The target is a toxin of the RelE/ParE family, part of a type II toxin-antitoxin system from Phenylobacterium. Its binding site spans a helical stretch rich in basic side chains, a loop with exposed hydrophobic residues, and a short strand leading into another loop.

Target sequence: MSWEVRRTRRAEADLVDIWIYIAADSPAAAERVILKLEAAEGRLAEFPEMAPLREDLLPGVRAWAVGDYLIFYRVEPDAVEILRILHGARDLDDLIGG

The binder is an antibody Fv, which starts as: VH: EVQLQQSGAELVRAGSSVKMSCKASGYTFTDYFMNWVKQRPGQGLEWIGYIFPGSGDTKYNEKFKGKTTLTVDKSSSTAYMQLRSLTSEDSAVYFCARIGQKLGSEFMDYWGQGTTLTVSS VL: DIQMTQTTSSLSASLGDRVTISCRASQDTFDDLNWYQQKPDGTVSLLIYYTDKLQSGVPSRFSGSGSGTDYSLTISNLEQEDIATYFCQQDFSPPFTFGGGTKLEIK

Predicted structure:
Amino acid sequence: MSWEVRRTRRAEADLVDIWIYIAADSPAAAERVILKLEAAEGRLAEFPEMAPLREDLLPGVRAWAVGDYLIFYRVEPDAVEILRILHGARDLDDLIGG
Amino acid sequence: EVQLQQSGAELVRAGSSVKMSCKASGYTFTDYFMNWVKQRPGQGLEWIGYIFPGSGDTKYNEKFKGKTTLTVDKSSSTAYMQLRSLTSEDSAVYFCARIGQKLGSEFMDYWGQGTTLTVSS
Amino acid sequence: DIQMTQTTSSLSASLGDRVTISCRASQDTFDDLNWYQQKPDGTVSLLIYYTDKLQSGVPSRFSGSGSGTDYSLTISNLEQEDIATYFCQQDFSPPFTFGGGTKLEIK
Repeated sequence: MSWEVRRTRRAEADLVDIWIYIAADSPAAAERVILKLEAAEGRLAEFPEMAPLREDLLPGVRAWAVGDYLIFYRVEPDAVEILRILHGARDLDDLIGG
Repeated sequence: EVQLQQSGAELVRAGSSVKMSCKASGYTFTDYFMNWVKQRPGQGLEWIGYIFPGSGDTKYNEKFKGKTTLTVDKSSSTAYMQLRSLTSEDSAVYFCARIGQKLGSEFMDYWGQGTTLTVSS
Repeated sequence: DIQMTQTTSSLSASLGDRVTISCRASQDTFDDLNWYQQKPDGTVSLLIYYTDKLQSGVPSRFSGSGSGTDYSLTISNLEQEDIATYFCQQDFSPPFTFGGGTKLEIK
């Protein structure tokens, strides 16, 4: 039983920002990272509860690592809602702040 | 200390079924996927499938669908693998292995000692 | 399915040697490539995960490298305890698949 993947507007912007940052040096490398993140979203939709809860951040929020990035999401009745996609070394304070 | 203790060697007749176990200790059983891997004598390793003990959800290599059933007993922290309609092709060593997760990679960080299955005619 | 190929099935080297074992994937594994060691007694353990990350307790003479479809395991200063079969394995896309293994012997 698979779940739908939904991205918040902020998560969509996060992906654009990731692409822009990497593509400044290599558009091919940027595409590769985006494809890997999208594949991970699909896996989360297959196993919505596989990532650990981060109740310390927000109620019901889970975090999944993909390389240097973290996918933050919540399980909804019919979907996995992608809330943020952040670089673990660069952007962690952004999640804690917001 | 993480340990995976597998059940003992099995000698079974072709056409029958077998159920082997993998008892986990030293960690929170429901937080980690449990993998199963087959190794025929003198050959490489082949992924069978995995189960997430927290939900009971499974994923199988298509090659083993219909042959294999993965289950868990959360109260005893034990994973089980049942093989049915056994043939000589099923004679192998079977490993359970916990899936560790870092950087989005899913690797088998702790392995059981293996269970040898011999299928006789 | 992603096919993993280790073209060298067996390899002989001397103590102290530097040994490199190759692994090729049929398509990009996005650095989701792991290495396992199987000792002669059948015991299997993780050496390297995510291409080049050393598992805790593994000696630093083991290292991994590669990207895309081409990956390598290197053992520097070969020791007697390194007699084993080495398997690569991809975890990017199910079915998770292993290379055929490279058996390392000391001559």

Every structure and binding outcome here is a computational prediction, and none comes from an assay. Residues are numbered sequentially along each chain, not by an antibody scheme.

In the starting model, heavy-chain aromatics gather around target Phe47 and Met50, while light-chain aspartates pair with target Arg32 and Lys36. Each trial mutates the best design so far, called the current lead.

## Trial 1: Light-chain Phe30Tyr

With light-chain Phe30Tyr, predicted binding is greatly diminished. The original phenylalanine, in CDR-L1, rests against target Arg32, Leu35 and Lys36, and its backbone hydrogen-bonds to Lys36. The variant has no reliable docked structure, so its contacts are unknown, but the added hydroxyl may fit poorly among these side chains. Phenylalanine stays.

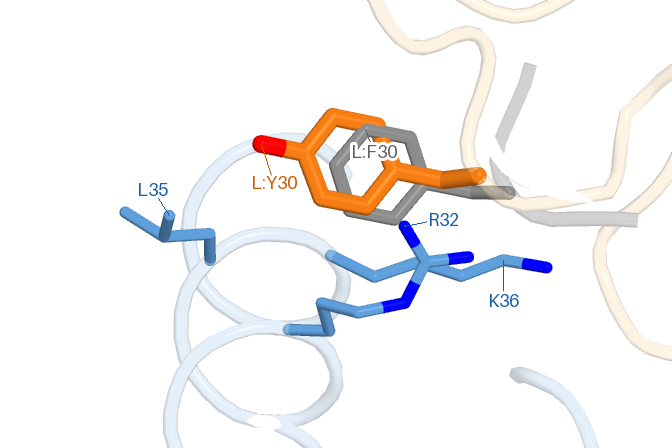
Light-chain Phe30Tyr, with the old side chain in gray, the new one in orange, and target Arg32, Leu35 and Lys36 in blue. In every panel, a dashed line is a polar contact in that particular model; a bond that most other predictions lack is treated as absent in the text.

## Trial 2: Mutations in four loops

The variant with heavy-chain Phe33Pro + Asp57Gly and light-chain Thr29Val + Thr51Ala is predicted to fall far short of the current lead. Beforehand, heavy-chain Phe33 touches target Phe47 and Met50, heavy-chain Asp57 touches Phe47, and neither threonine has a lasting contact.

The variant cannot be placed with confidence. Lost packing around target Phe47 is a plausible cause, but no single mutation can be blamed, and all four are dropped.

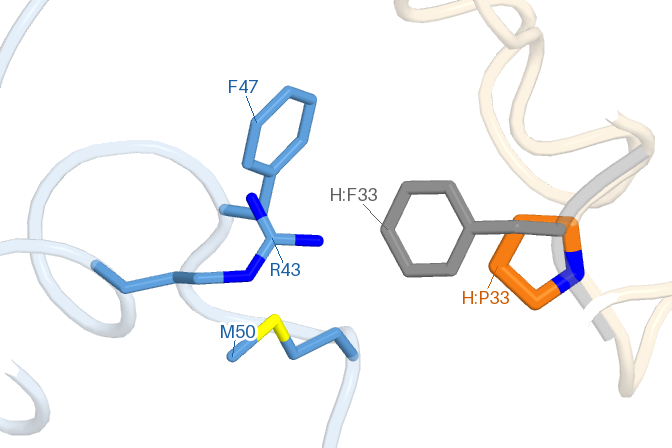
Heavy-chain Phe33Pro, overlaid on the earlier design's pose, with target Arg43, Phe47 and Met50.

## Trial 3: Light-chain Asp28Arg

For light-chain Asp28Arg, the prediction is much weaker binding than the current lead's. This CDR-L1 aspartate forms a salt bridge with target Arg32, and the variant yields no dependable pose. Reversing the charge probably turns attraction into repulsion, so the aspartate is retained.

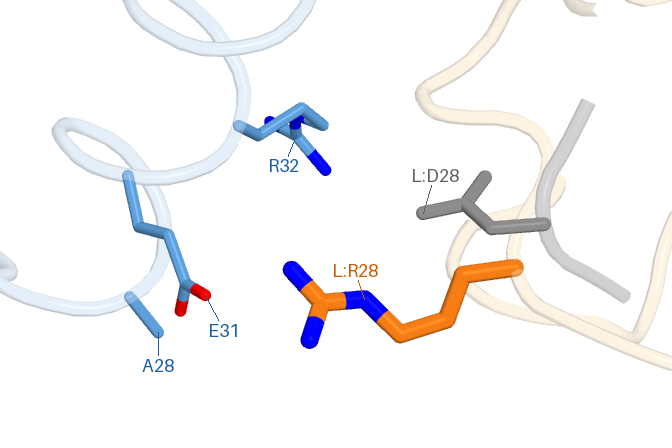
Light-chain Asp28Arg beside target Ala28, Glu31 and Arg32.

## Trial 4: Heavy-chain Tyr50Ser

In the presence of heavy-chain Tyr50Ser, modelled binding drops sharply. The CDR-H2 tyrosine hydrogen-bonds to target Arg43 and lays its ring against target Phe47. Serine keeps a hydroxyl but is probably too short for either job, although the resulting complex is too uncertain to show this. The mutation is discarded.

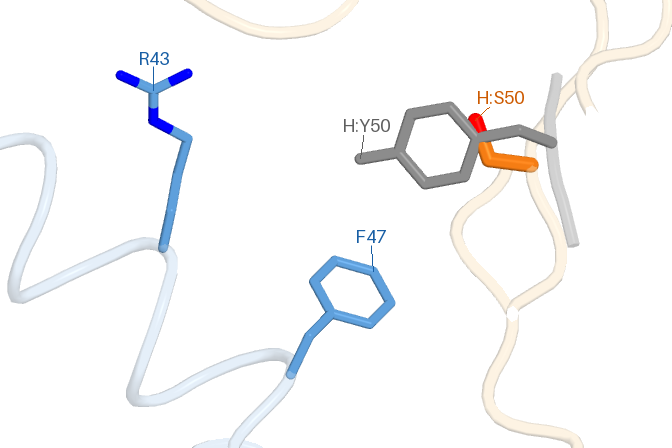
Heavy-chain Tyr50Ser with target Arg43 and Phe47.

## Trial 5: Light-chain Phe30Trp

The light-chain Phe30Trp variant underperforms the current lead in computed binding by a wide margin. Phenylalanine's fit against target Arg32, Leu35 and Lys36 gives way to a complex with no trustworthy arrangement. Taken with the tyrosine result, this suggests that the spot has little tolerance for a larger aromatic. The current lead stands.

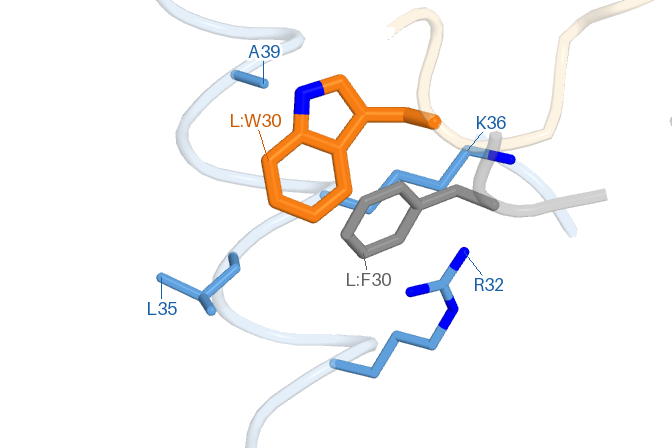
Light-chain Phe30Trp near target Arg32, Leu35, Lys36 and Ala39.

## Trial 6: Light-chain Asp91Thr

For light-chain Asp91Thr, the prediction is improved binding. Neither residue at this CDR-L3 position holds a steady contact with the target. Elsewhere, heavy-chain Lys59 stops packing against target Glu46, and heavy-chain Gly104 loses its backbone hydrogen bond with target Ala65.

The contacts therefore do not explain the gain. One possibility is that a neutral threonine is easier than a charged aspartate to shield from water near the interface. This variant becomes the current lead.

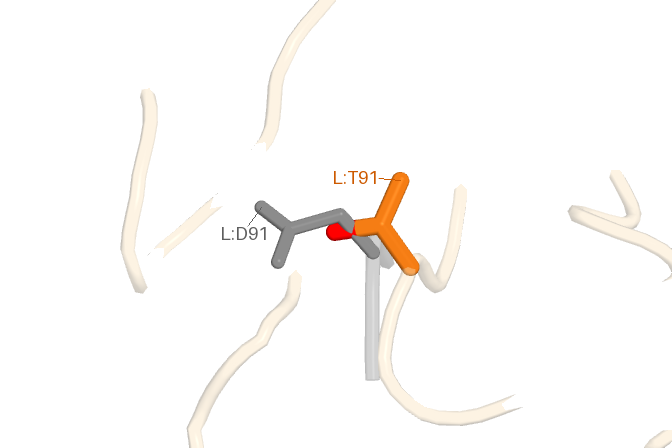
Light-chain Asp91Thr, with no target residue close enough to be drawn.

## Trial 7: Light-chain Phe30Tyr in a new background

With light-chain Phe30Tyr added to the new lead, predicted binding is diminished. This time the contacts can be read: tyrosine keeps the packing against target Arg32 and Lys36 and the backbone hydrogen bond, but loses target Leu35. A polar ring tip may be a poor partner for that hydrophobic leucine. Phenylalanine again stays.

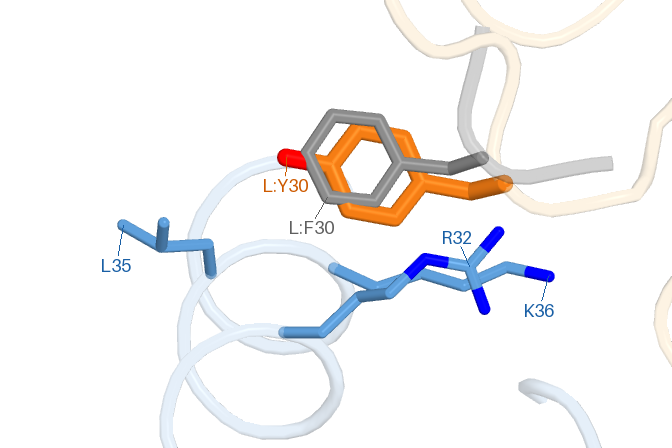
Light-chain Phe30Tyr alongside target Arg32, Leu35 and Lys36.

## Trial 8: Mutations in CDR-H2, CDR-H3 and CDR-L3

The variant with heavy-chain Asp57Gly + Ile99Ser + Gly100Pro and light-chain Thr91Asp is expected to bind far less well than the current lead. Of the replaced residues, only heavy-chain Asp57 has a steady contact, with target Phe47, and the variant gives no credible pose.

The set undoes the favorable mutation of trial 6, and proline in place of flexible glycine could distort CDR-H3. These effects cannot be separated, and none of the mutations is kept.

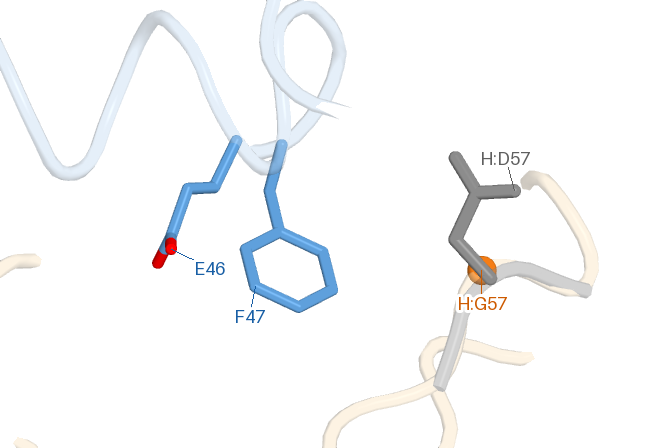
Heavy-chain Asp57Gly, overlaid on the earlier design's pose, with target Glu46 and Phe47.

## Trial 9: Heavy-chain Leu103Arg

For heavy-chain Leu103Arg, computed binding improves on the current lead. The CDR-H3 leucine shares a backbone-to-backbone hydrogen bond with target Gly67, whereas arginine only grazes target Ala65, Val66 and Gly67 in this model.

Such faint contacts do not account for the result. Target Asp68 is next along the chain, however, so a long, positive side chain may benefit from its negative charge. The arginine is carried forward.

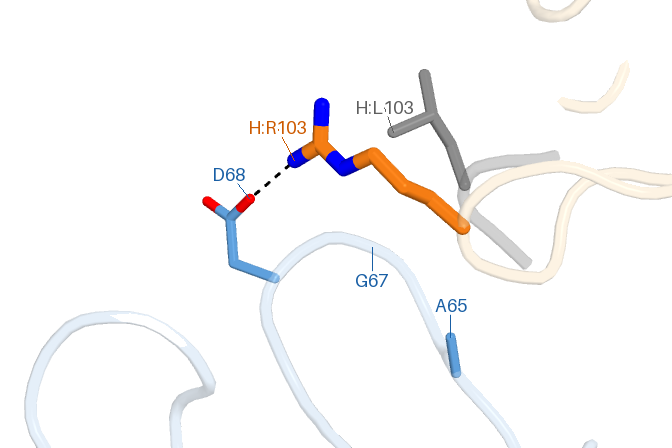
Heavy-chain Leu103Arg with target Ala65, Gly67 and Asp68.

## Trial 10: Heavy-chain Phe33Met

In the presence of heavy-chain Phe33Met, modelled binding weakens. Both side chains at this CDR-H1 position lie against target Phe47 and Met50, so the difference is not one of partners. A flat, rigid ring may simply pack better here than a flexible thioether chain. The current lead keeps its phenylalanine.

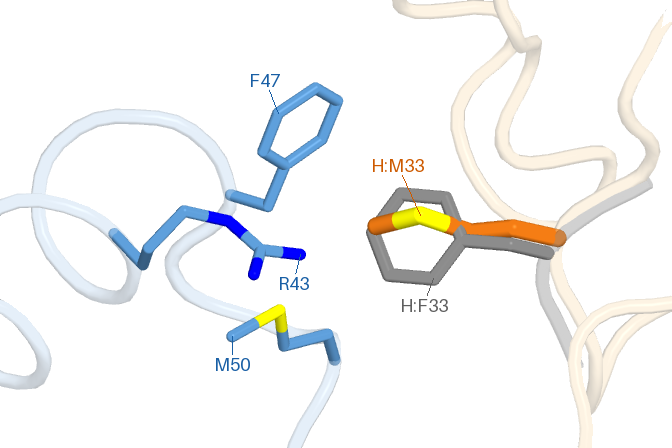
Heavy-chain Phe33Met near target Arg43, Phe47 and Met50.

## Trial 11: Heavy-chain Phe52Tyr

The heavy-chain Phe52Tyr variant is predicted to underperform the current lead. In the lead, this CDR-H2 ring contacts target Phe47, Glu49 and Met50. Tyrosine preserves that packing and adds a hydrogen bond to the Glu49 backbone.

An extra hydrogen bond need not be a net gain, and this one may not repay the cost of stripping water from the hydroxyl. The mutation is dropped.

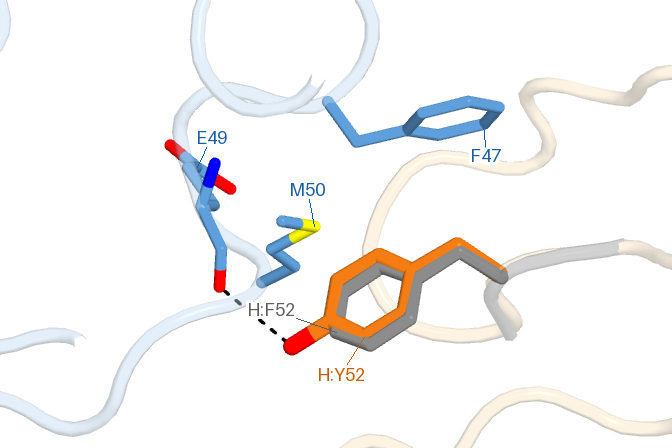
Heavy-chain Phe52Tyr beside target Phe47, Glu49 and Met50.

## Trial 12: Light-chain Pro94Trp

For light-chain Pro94Trp, predicted binding is about unchanged. The CDR-L3 proline only brushes target Arg43, while tryptophan spreads across target Arg43, Glu46 and Phe47. Heavy-chain Lys59 and Arg103 gain packing against target Phe47 and Gly67, respectively, and the backbone of light-chain Thr91 hydrogen-bonds to target Arg43.

In exchange, heavy-chain Tyr50 loses its hydrogen bond to target Arg43, and heavy-chain Lys59 its salt bridge with target Glu46. Gains and losses seem to cancel, and the current lead stays as it is.

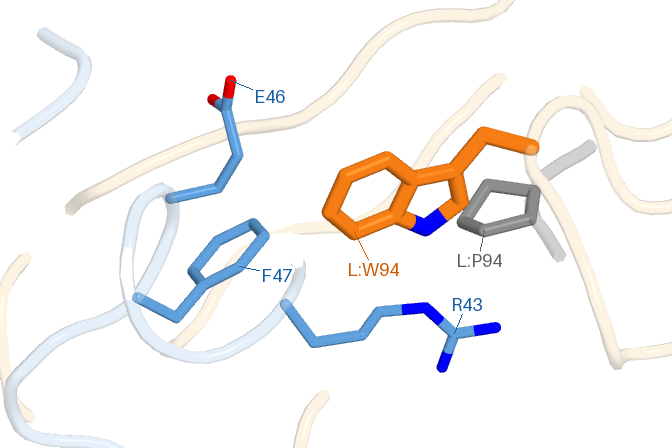
Light-chain Pro94Trp with target Arg43, Glu46 and Phe47.

## Trial 13: Light-chain Phe30Val

With light-chain Phe30Val, computed binding is reduced. Valine still touches target Arg32 and Lys36, but loses Leu35 and the backbone hydrogen bond to Lys36. Across the interface, heavy-chain Tyr50, Lys59 and Arg103 gain packing, while heavy-chain Phe52 parts from target Glu49.

Valine is hydrophobic but probably too short. With larger rings also faring worse, phenylalanine looks the best fit of those tried, and it remains.

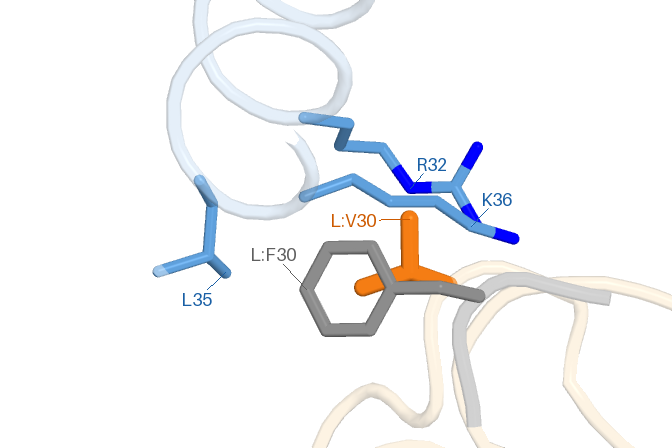
Light-chain Phe30Val near target Arg32, Leu35 and Lys36.

## Trial 14: Light-chain Pro94Trp in combination

The variant with heavy-chain Thr58Ala + Gln101His + Lys102Tyr and light-chain Pro94Trp outperforms the current lead in predicted binding. The tryptophan again covers target Arg43, Glu46 and Phe47, with the same surrounding gains and losses as in trial 12.

The mutated heavy-chain positions keep their roles: 58 skims target Phe47, 101 rests on target Trp64, and 102 has no persistent contact. Since tryptophan alone makes little difference, one or more of these mutations probably contributes, perhaps together with it, but the contacts do not reveal how. All four are carried forward.

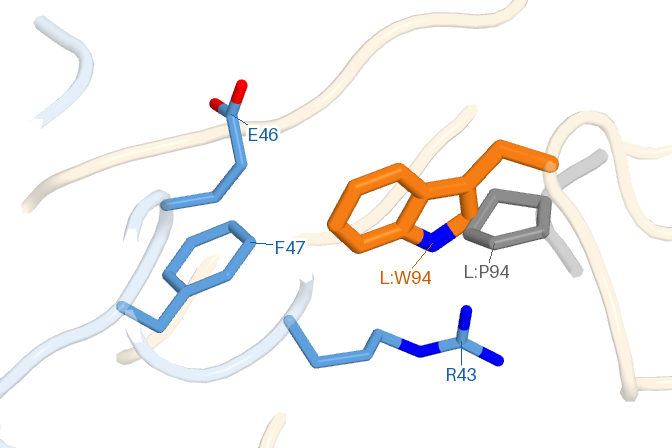
Light-chain Pro94Trp in the combined variant, with target Arg43, Glu46 and Phe47.

## Trial 15: Heavy-chain Ala58Phe

For heavy-chain Ala58Phe, the prediction is roughly level with the current lead. Like alanine, the much larger ring at this CDR-H2 position hardly reaches target Phe47, although heavy-chain Ser55 picks up a contact with target Glu49. The position seems too peripheral for added bulk to matter, and alanine stays.

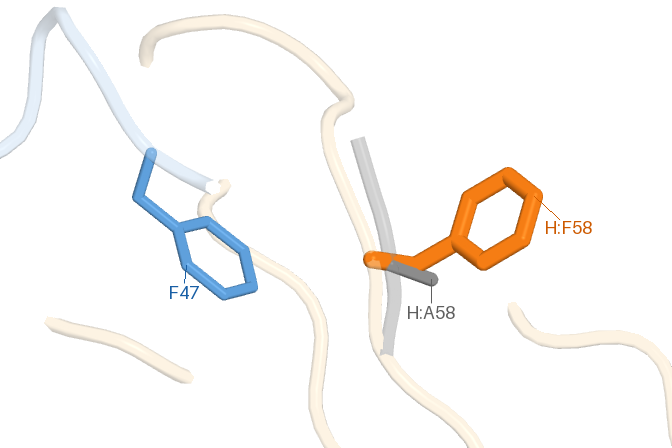
Heavy-chain Ala58Phe beside target Phe47.

## What this target wants

The best design is the one from trial 14, which is predicted to bind far better than the start and has a confidently modelled interface. It carries heavy-chain Thr58Ala + Gln101His + Lys102Tyr + Leu103Arg and light-chain Asp91Thr + Pro94Trp.

Final sequence: VH: EVQLQQSGAELVRAGSSVKMSCKASGYTFTDYFMNWVKQRPGQGLEWIGYIFPGSGDAKYNEKFKGKTTLTVDKSSSTAYMQLRSLTSEDSAVYFCARIGHYRGSEFMDYWGQGTTLTVSS VL: DIQMTQTTSSLSASLGDRVTISCRASQDTFDDLNWYQQKPDGTVSLLIYYTDKLQSGVPSRFSGSGSGTDYSLTISNLEQEDIATYFCQQTFSWPFTFGGGTKLEIK

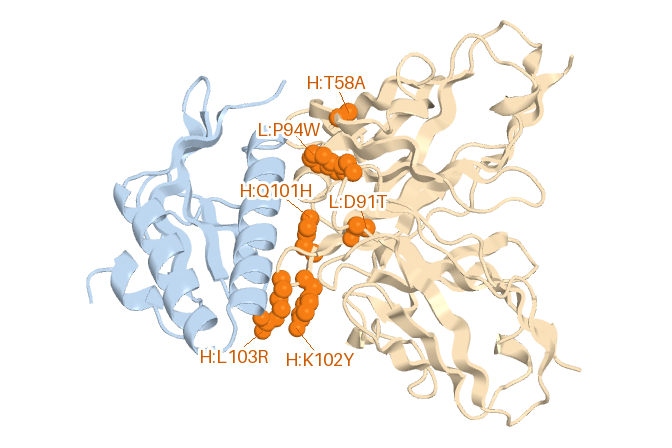
The whole final complex, with the target in pale blue, the binder in pale orange, and side chains that differ from the start as orange spheres.

Around target Phe47 and Met50, the predictions favor aromatic rings: phenylalanine at heavy-chain 33 and 52, and tyrosine at heavy-chain 50. Light-chain Trp94 extends this packing, though it accompanies a gain only in combination.

Along the basic helix, they favor acidic partners. Light-chain Asp28 and Asp31 pair with target Arg32, light-chain Asp32 with target Lys36, and heavy-chain Glu106 with target Arg43, although only Asp28 is tested by mutation. Light-chain Phe30 and Phe92 supply packing here, and light-chain 91 does better as threonine than as aspartate.

At the strand and following loop, the final model places heavy-chain His101 against target Trp64 and bonds the CDR-H3 backbone to target Ala65 and Gly67. Arginine is favored over leucine at heavy-chain 103, where it forms a salt bridge with target Asp68 in that model.

The predictions argue against resizing light-chain Phe30, reversing the charge of light-chain Asp28, removing the rings of heavy-chain Phe33 or Tyr50, and adding a hydroxyl to heavy-chain Phe52.